# Reshaping a minibinder's interface with a Nocardia primase/polymerase

The target is a DNA primase/polymerase bifunctional N-terminal domain-containing protein from unclassified Nocardia.

Target sequence: MQFAACQPVLVCGAEFGAIDMPSVLGGHVLPLLSFSSVPVIADSRRTRWTFLVGIAPPQPGPVRADPTLVEYGVVQRARGQRVLLPVSNSGTGSQWANEPAPGGGTPQASSVLASAARVIASMTGLR

Starting minibinder: MRRRRVRVRIKPAKPRNGTWAFVEVVISDPDDDKSPQKVYVPYRPDGRVPLIWVDPDGNEIELEI

Co-folded model of the target and the binder:
Amino acid sequence: MQFAACQPVLVCGAEFGAIDMPSVLGGHVLPLLSFSSVPVIADSRRTRWTFLVGIAPPQPGPVRADPTLVEYGVVQRARGQRVLLPVSNSGTGSQWANEPAPGGGTPQASSVLASAARVIASMTGLR
Amino acid sequence: MRRRRVRVRIKPAKPRNGTWAFVEVVISDPDDDKSPQKVYVPYRPDGRVPLIWVDPDGNEIELEI
């Protein structure tokens, strides 16, 4: 039987994507988001969290990364980049840091990025 | 190249129009000691999320939900 060796992969797109950040930062960001079922994946070493997010329709003009977010390891995955989804009993090492509820929604990417910026500002004493 | 049909059972969910909801996909294979397995995937009634399976040889397989 070979099915258990297959890995489910989500491909980031125009309307659904992912935001990576260090797990310590993610632990402070998660409670700032407004719902209890925010989907978050931890990597195998539990050092990086990946938030699964909805993305608003593209705005006109170039997409800009916030340099402060990038400095602290907060990265939104580009379209076409892949996210490995946890499978129960798989032994693959990635797991939900926060498991989605069936029928639960997702945060918007902008909300996750804004929350991360607020946490970073709080940690560095900037106002 | 080996292909195997996966039995996928989607547990009931309450998807909302224009928003993403997560659905539980149960993967059942009576020959697999790890079965059943669960995957949570995002879903929206007016669209399909590109969800693919990558087998051990790196081949991509699109599954219908």

Every complex described here is a computed model, and every binding outcome is a prediction rather than a measurement.

## Loop and strand contacts

The first variant is Asp31Glu/Glu60Leu. Both positions lie in binder loops: Asp31 has no stable target contact, while Glu60 forms a salt bridge with target Arg82. Predicted binding is essentially unchanged. Neither new residue holds a contact, so the bridge seems dispensable. The starting design remains the parent, which is replaced only when a variant improves on it.

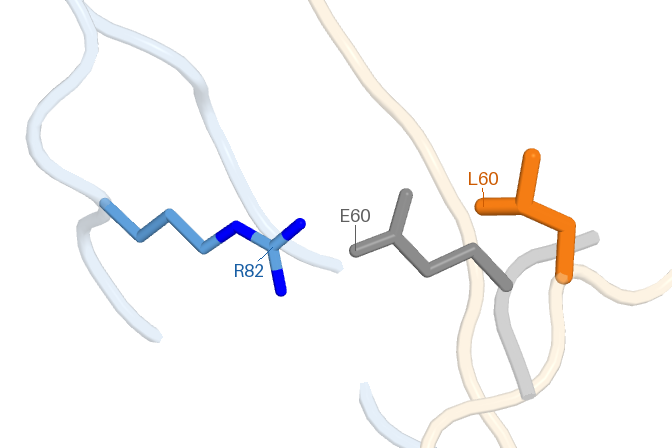
Glu60Leu near target Arg82, with the old side chain gray, the new one orange and target residues blue. Here and below, any dashes link polar atoms that lie close in one sampled model; a bond that most other predictions lack is treated as absent in the text.

Asp31Glu/Gln37Leu also alters a strand glutamine that touches target Val87 and hydrogen-bonds to the target's Ser88 backbone. The prediction stays level. Leu37 meets target Phe3, Ala4 and Val87, perhaps offsetting the lost bond with nonpolar contact.

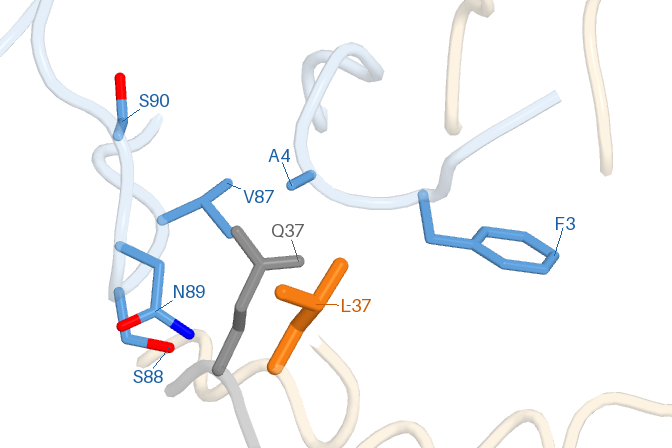
Gln37Leu with target Phe3, Ala4, Val87 and Ser88.

In Arg2Glu/Pro42Val, the original arginine grazes target Met1, and the loop proline rests on target Leu10 and Phe16. Predicted binding is reduced. The model cannot place this binder reliably, so no new contacts explain the loss.

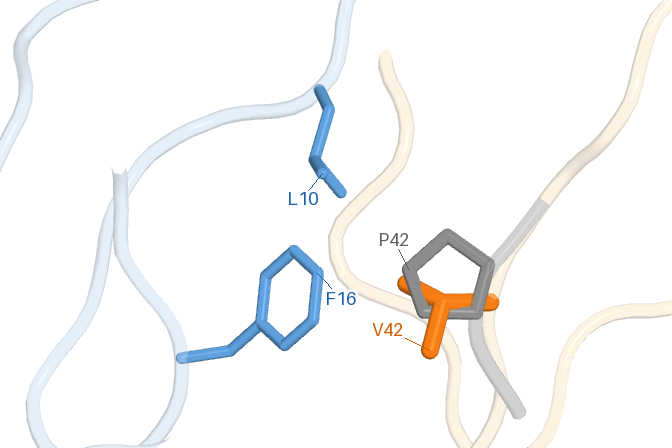
Pro42Val beside target Leu10 and Phe16.

## The glycine-rich loop and the paired strands

Ala13Val/Phe22Met changes a loop alanine that brushes target Gly103 and a strand phenylalanine lying against target Phe16, Pro39, Leu52, Pro100 and Thr106. The modelled interaction gets stronger, and this becomes the parent. Val13 sits against target Gly103, while Met22 keeps the contacts with target Pro39, Pro100 and Thr106 and the backbone hydrogen bonds to Gly103 and Gly104. The larger valine or the more flexible methionine may fit this target loop better.

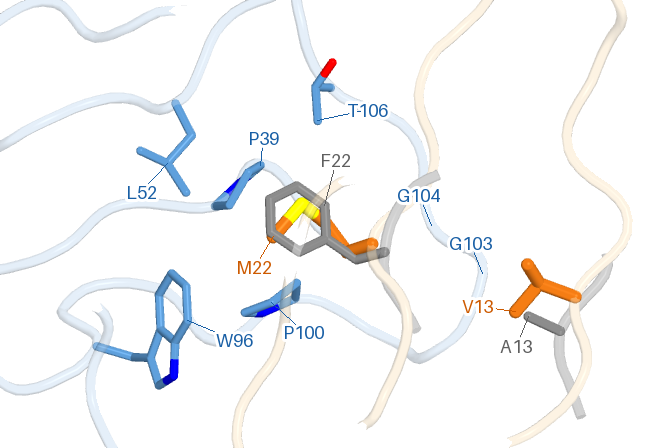
Phe22Met and Ala13Val around target Pro39, Pro100, Gly103 and Thr106.

Next comes Pro50Leu/Asp55Val, both in binder loops. Pro50 touches target Val11 and shares a backbone hydrogen bond with it; Asp55 just reaches target Cys6. Predicted binding holds steady. Leu50 keeps both interactions, suggesting that the proline ring is unnecessary.

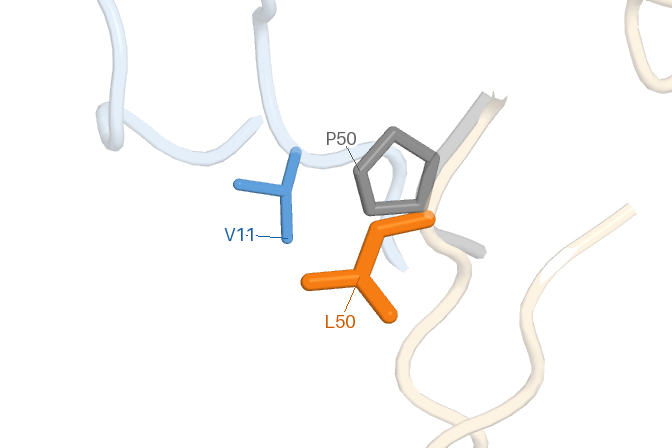
Pro50Leu next to target Val11.

Asp31Gln/Pro50Tyr replaces the same proline, along with an aspartate that now skims target Gln2. The variant is about as likely to bind as the parent, by the model. Gln31 has no lasting contact, and even bulky Tyr50 preserves the backbone bond to target Val11.

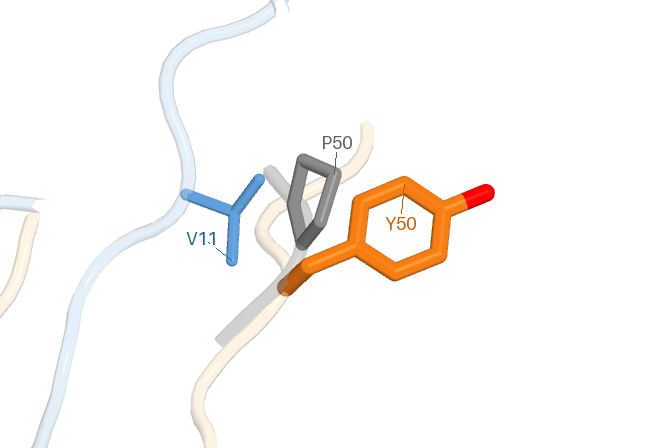
Pro50Tyr next to target Val11.

Val39Ile/Pro56Glu alters a strand valine touching target Pro8 and Leu85 and a loop proline touching target Ala4. The prediction shows no real change. Ile39 contacts target Pro8 and Val87, and Glu56 meets target Ala5, apparently an even trade.

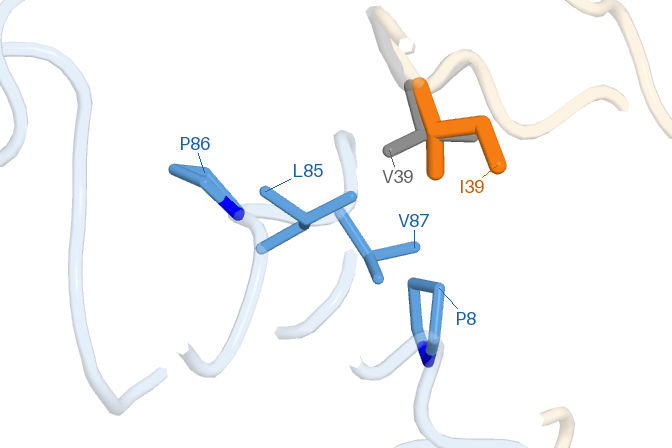
Val39Ile among target Pro8, Leu85 and Val87.

Both residues replaced in Val13Tyr/Ala21Thr lean on target Gly103. Predicted binding stays about the same. Tyr13 makes only glancing contact, while Thr21 also reaches target Gly104, so a small loss and gain may cancel.

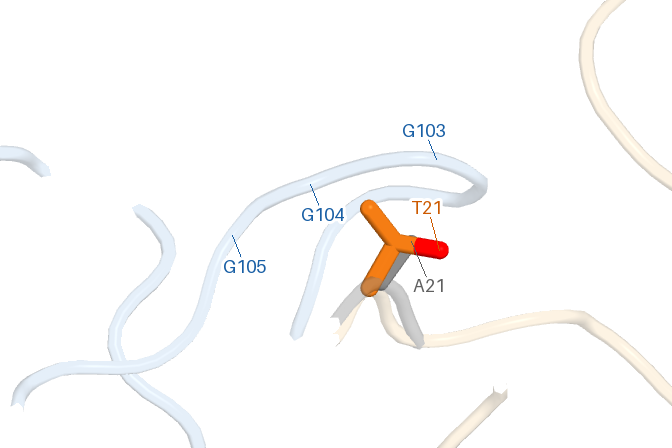
Ala21Thr along target Gly103, Gly104 and Gly105.

## The surfaces around target Pro100 and Phe16

Met22Asp/Tyr40Trp replaces the methionine beside target Pro39 and a strand tyrosine that lies on target Trp96, Pro100 and Pro102 and hydrogen-bonds to Glu99. It comes out behind in the prediction. Trp40 covers a similar patch without that bond, Asp22 loses steady contact, and the binder shifts, its Trp20 leaving target Glu15 and Phe16. A short, charged side chain probably suits the prolines around position 22 poorly, though Trp40 may contribute.

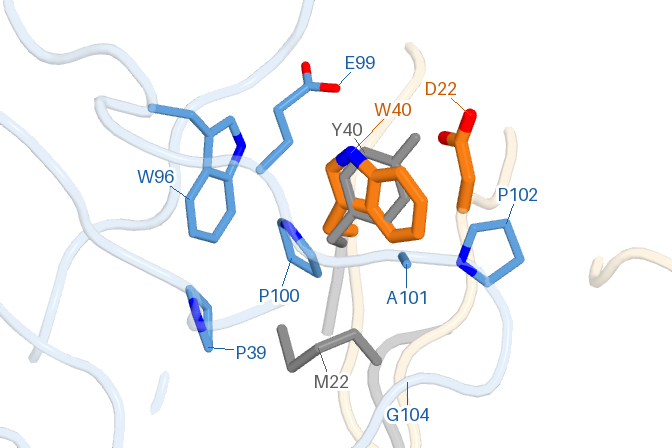
Tyr40Trp and Met22Asp with target Pro39, Trp96, Glu99 and Pro100.

Trp20Leu/Val39Trp changes the valine against target Pro8 and a strand tryptophan that covers target Glu15 and Phe16, hydrogen-bonding to the former's backbone. Predicted binding is far weaker, and no dependable arrangement emerges. Leucine lacks the broad ring and its hydrogen-bond donor, while Trp39 may crowd a site that accepts isoleucine; either could be responsible.

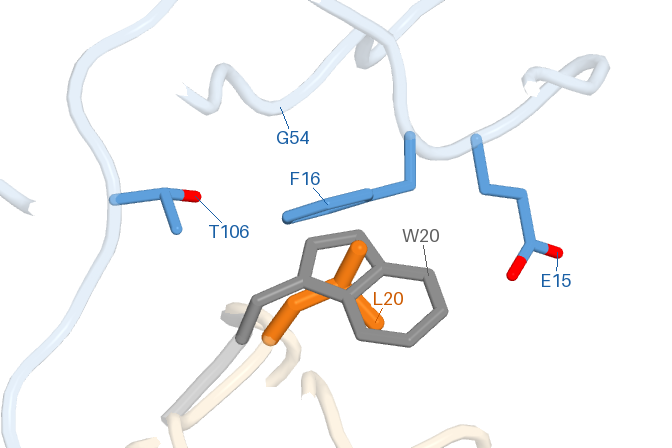
Trp20Leu with target Glu15, Phe16 and Thr106.

In Arg44Phe/Asp57Thr, the original loop arginine forms a salt bridge with target Glu15, while the aspartate has no regular partner. The modelled interaction weakens. Phe44 lies on target Glu15 and Phe16, and Thr57 stays free. Binder Arg48 takes over the bridge, but binder Trp20 loses its hold on that glutamate, which may explain the cost.

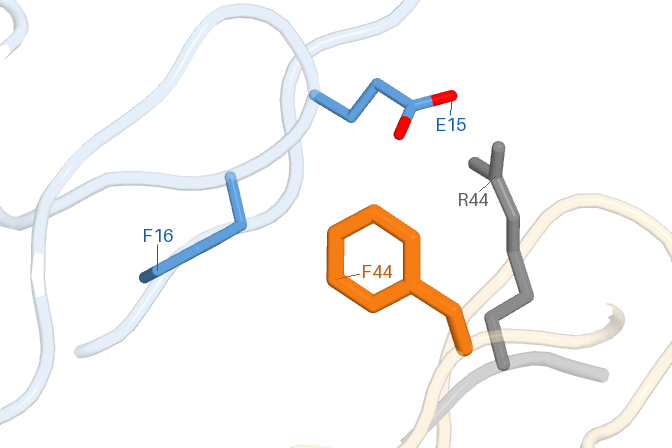
Arg44Phe facing target Glu15 and Phe16.

Arg4Leu/Pro42Gln replaces a strand arginine that touches target Phe3 and bonds to the target's Ala4 backbone, plus the proline on target Leu10 and Phe16. By the model, it is less likely to bind. Leu4 loses the hydrogen bond; Gln42 gains one to the backbone of target Val53 but leaves Leu10. A polar side chain may be a poor exchange on this hydrophobic patch.

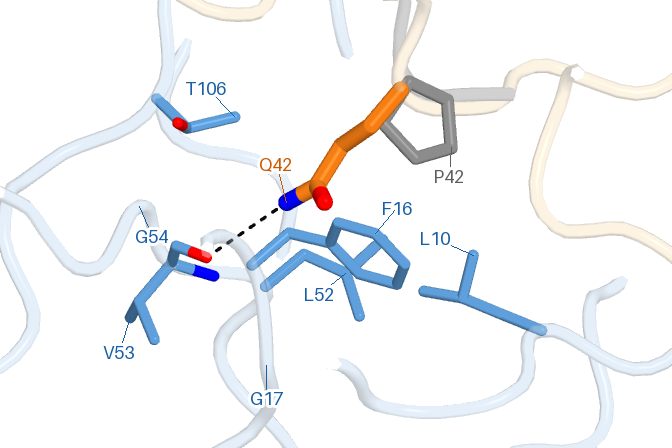
Pro42Gln with target Leu10, Phe16 and Val53.

Met22Gln/Pro56Trp alters the methionine on target Pro39, Pro100 and Thr106 and the proline on target Ala4. Predicted binding drops sharply, leaving the binder's placement uncertain. Polarity at position 22 is again a plausible cause, although the bulk of Trp56 cannot be excluded.

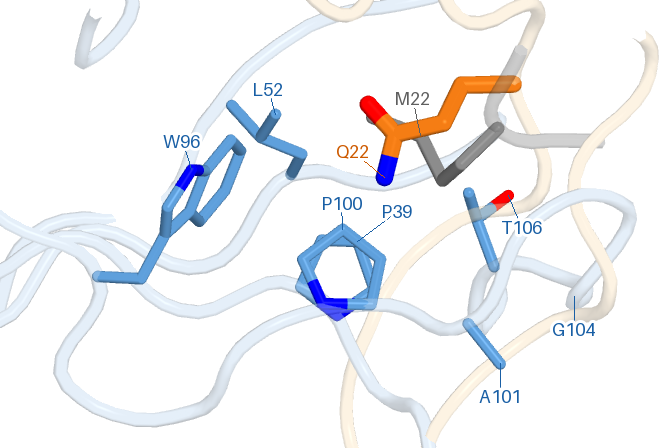
Met22Gln, overlaid on the parent's pose, near target Pro39, Pro100 and Thr106.

Glu24Leu/Pro42Asn changes a strand glutamate at the fringe of target Pro102 and, again, the proline on target Leu10 and Phe16. The variant falls far behind in the prediction, with no trustworthy complex to inspect. Valine, glutamine and asparagine at position 42 all accompany losses, hinting that proline's rigid shape matters, though none is tested alone.

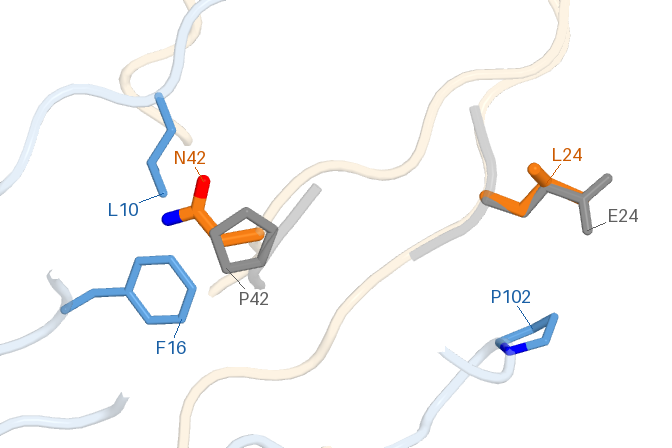
Pro42Asn and Glu24Leu with target Leu10, Phe16 and Pro102.

## The target strand around Val9

Ser35His/Ile52Val replaces a loop serine with no stable contact and a strand isoleucine that touches target Val11 and pairs with the backbone of target Val9. Predicted binding is improved, and both substitutions carry forward. His35 stays free, while Val52 keeps those interactions and adds packing against target Val9. Binder Pro50 and Leu51 gain contact with target Leu10, so the smaller side chain may let the strands settle together.

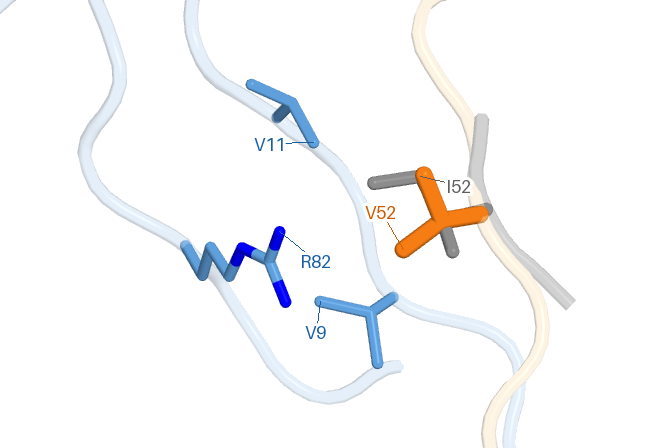
Ile52Val with target Val9, Val11 and Arg82.

Glu24Asp/Leu51Met alters strand residues that, in this parent, touch target Pro102 and Leu10, respectively. The modelled interaction becomes much weaker. Yet Asp24 keeps its contact, and Met51 spreads over target Pro8, Val9, Leu10 and Leu85. Binder Lys38 loses its salt bridge to target Glu99, but the contacts do not account for so large a drop.

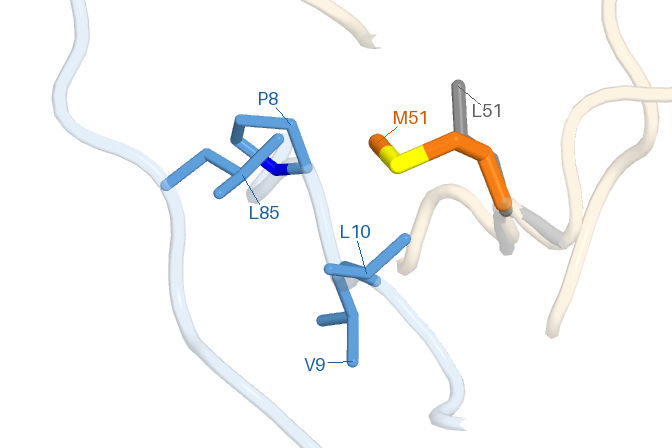
Leu51Met among target Pro8, Val9, Leu10 and Leu85.

## The binder strand facing target Ser88 and Glu99

In Lys38His/Pro50Gly, the original lysine bridges to target Glu99 and bonds through its backbone to target Ser88; the proline touches target Leu10 and pairs with Val11. The variant comes out ahead in the prediction and becomes the parent. Both positions retain their backbone bonds, while His38 trades the salt bridge for packing on target Ser88 and Gly50 leaves target Leu10. Histidine's fit or glycine's backbone freedom could underlie the gain.

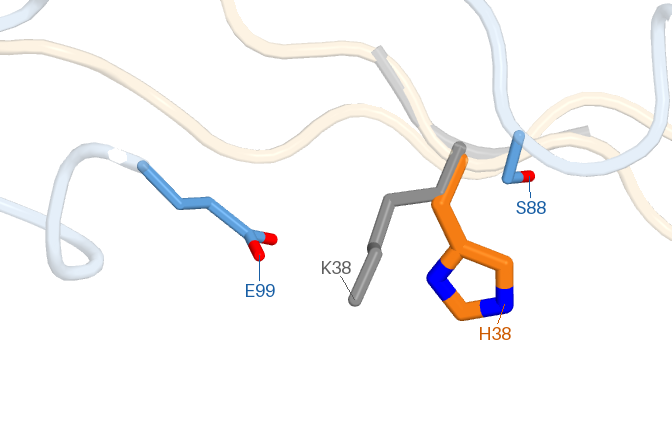
Lys38His with target Ser88 and Glu99.

Gln37Leu/Tyr40Trp replaces a glutamine now touching target Ala5 and Val87 and bonded to the target's Cys6 backbone, and the tyrosine on target Trp96, Glu99, Pro100 and Pro102. Predicted binding is weaker. Leu37 moves to target Phe3 and Ala4, and binder Arg4 loses its hold on that alanine. Trp40 hydrogen-bonds to target Glu99, yet its bulk is suspect: both variants carrying it fall behind, whereas an earlier parent tolerates Leu37.

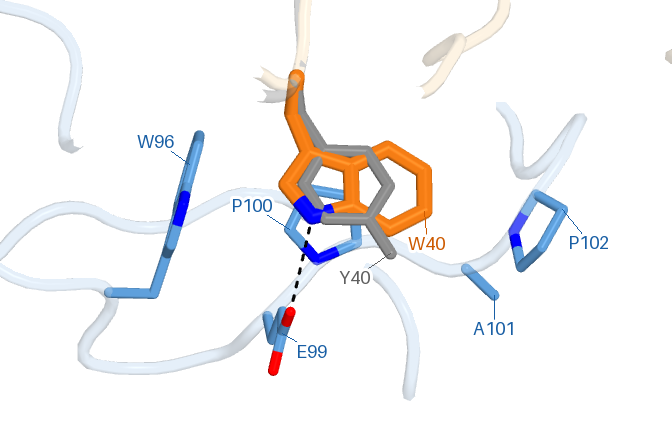
Tyr40Trp with target Trp96, Glu99, Pro100 and Pro102.

## The whole interface

The best design combines Ala13Val/Phe22Met, Ser35His/Ile52Val and Lys38His/Pro50Gly. Its predicted binding is far stronger than the starting design's, and its interface is modelled with confidence.

Final sequence: MRRRRVRVRIKPVKPRNGTWAMVEVVISDPDDDKHPQHVYVPYRPDGRVGLVWVDPDGNEIELEI

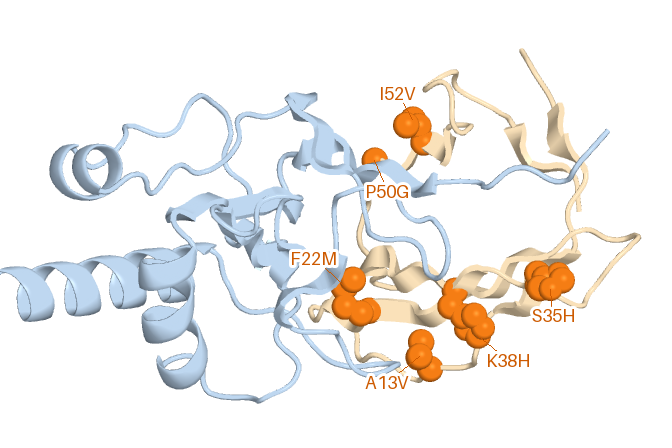
The final complex, with the target pale blue, the binder pale orange and side chains that differ from the start as orange spheres.

The predictions favor a binder anchored by backbone hydrogen bonds: positions 50, 52 and 54 to target Val11, Val9 and Gln7, position 38 to target Ser88, and position 22 to target Gly103 and Gly104. Around these anchors, they favor flexible, nonpolar methionine at 22, compact valines at 13 and 52, and histidine at 38 together with glycine at the otherwise tolerant position 50. They also favor keeping binder Trp20, Pro42 and Arg44 around target Glu15 and Phe16, Tyr40 against target Trp96 and Pro100, and the binder's Glu24 and Leu51.

The changes to avoid, by the model, are polar residues at binder position 22, replacement of Pro42, leucine at 20, phenylalanine at 44 and tryptophan at 39 or 40. Because substitutions come in pairs, each single-position preference remains an inference.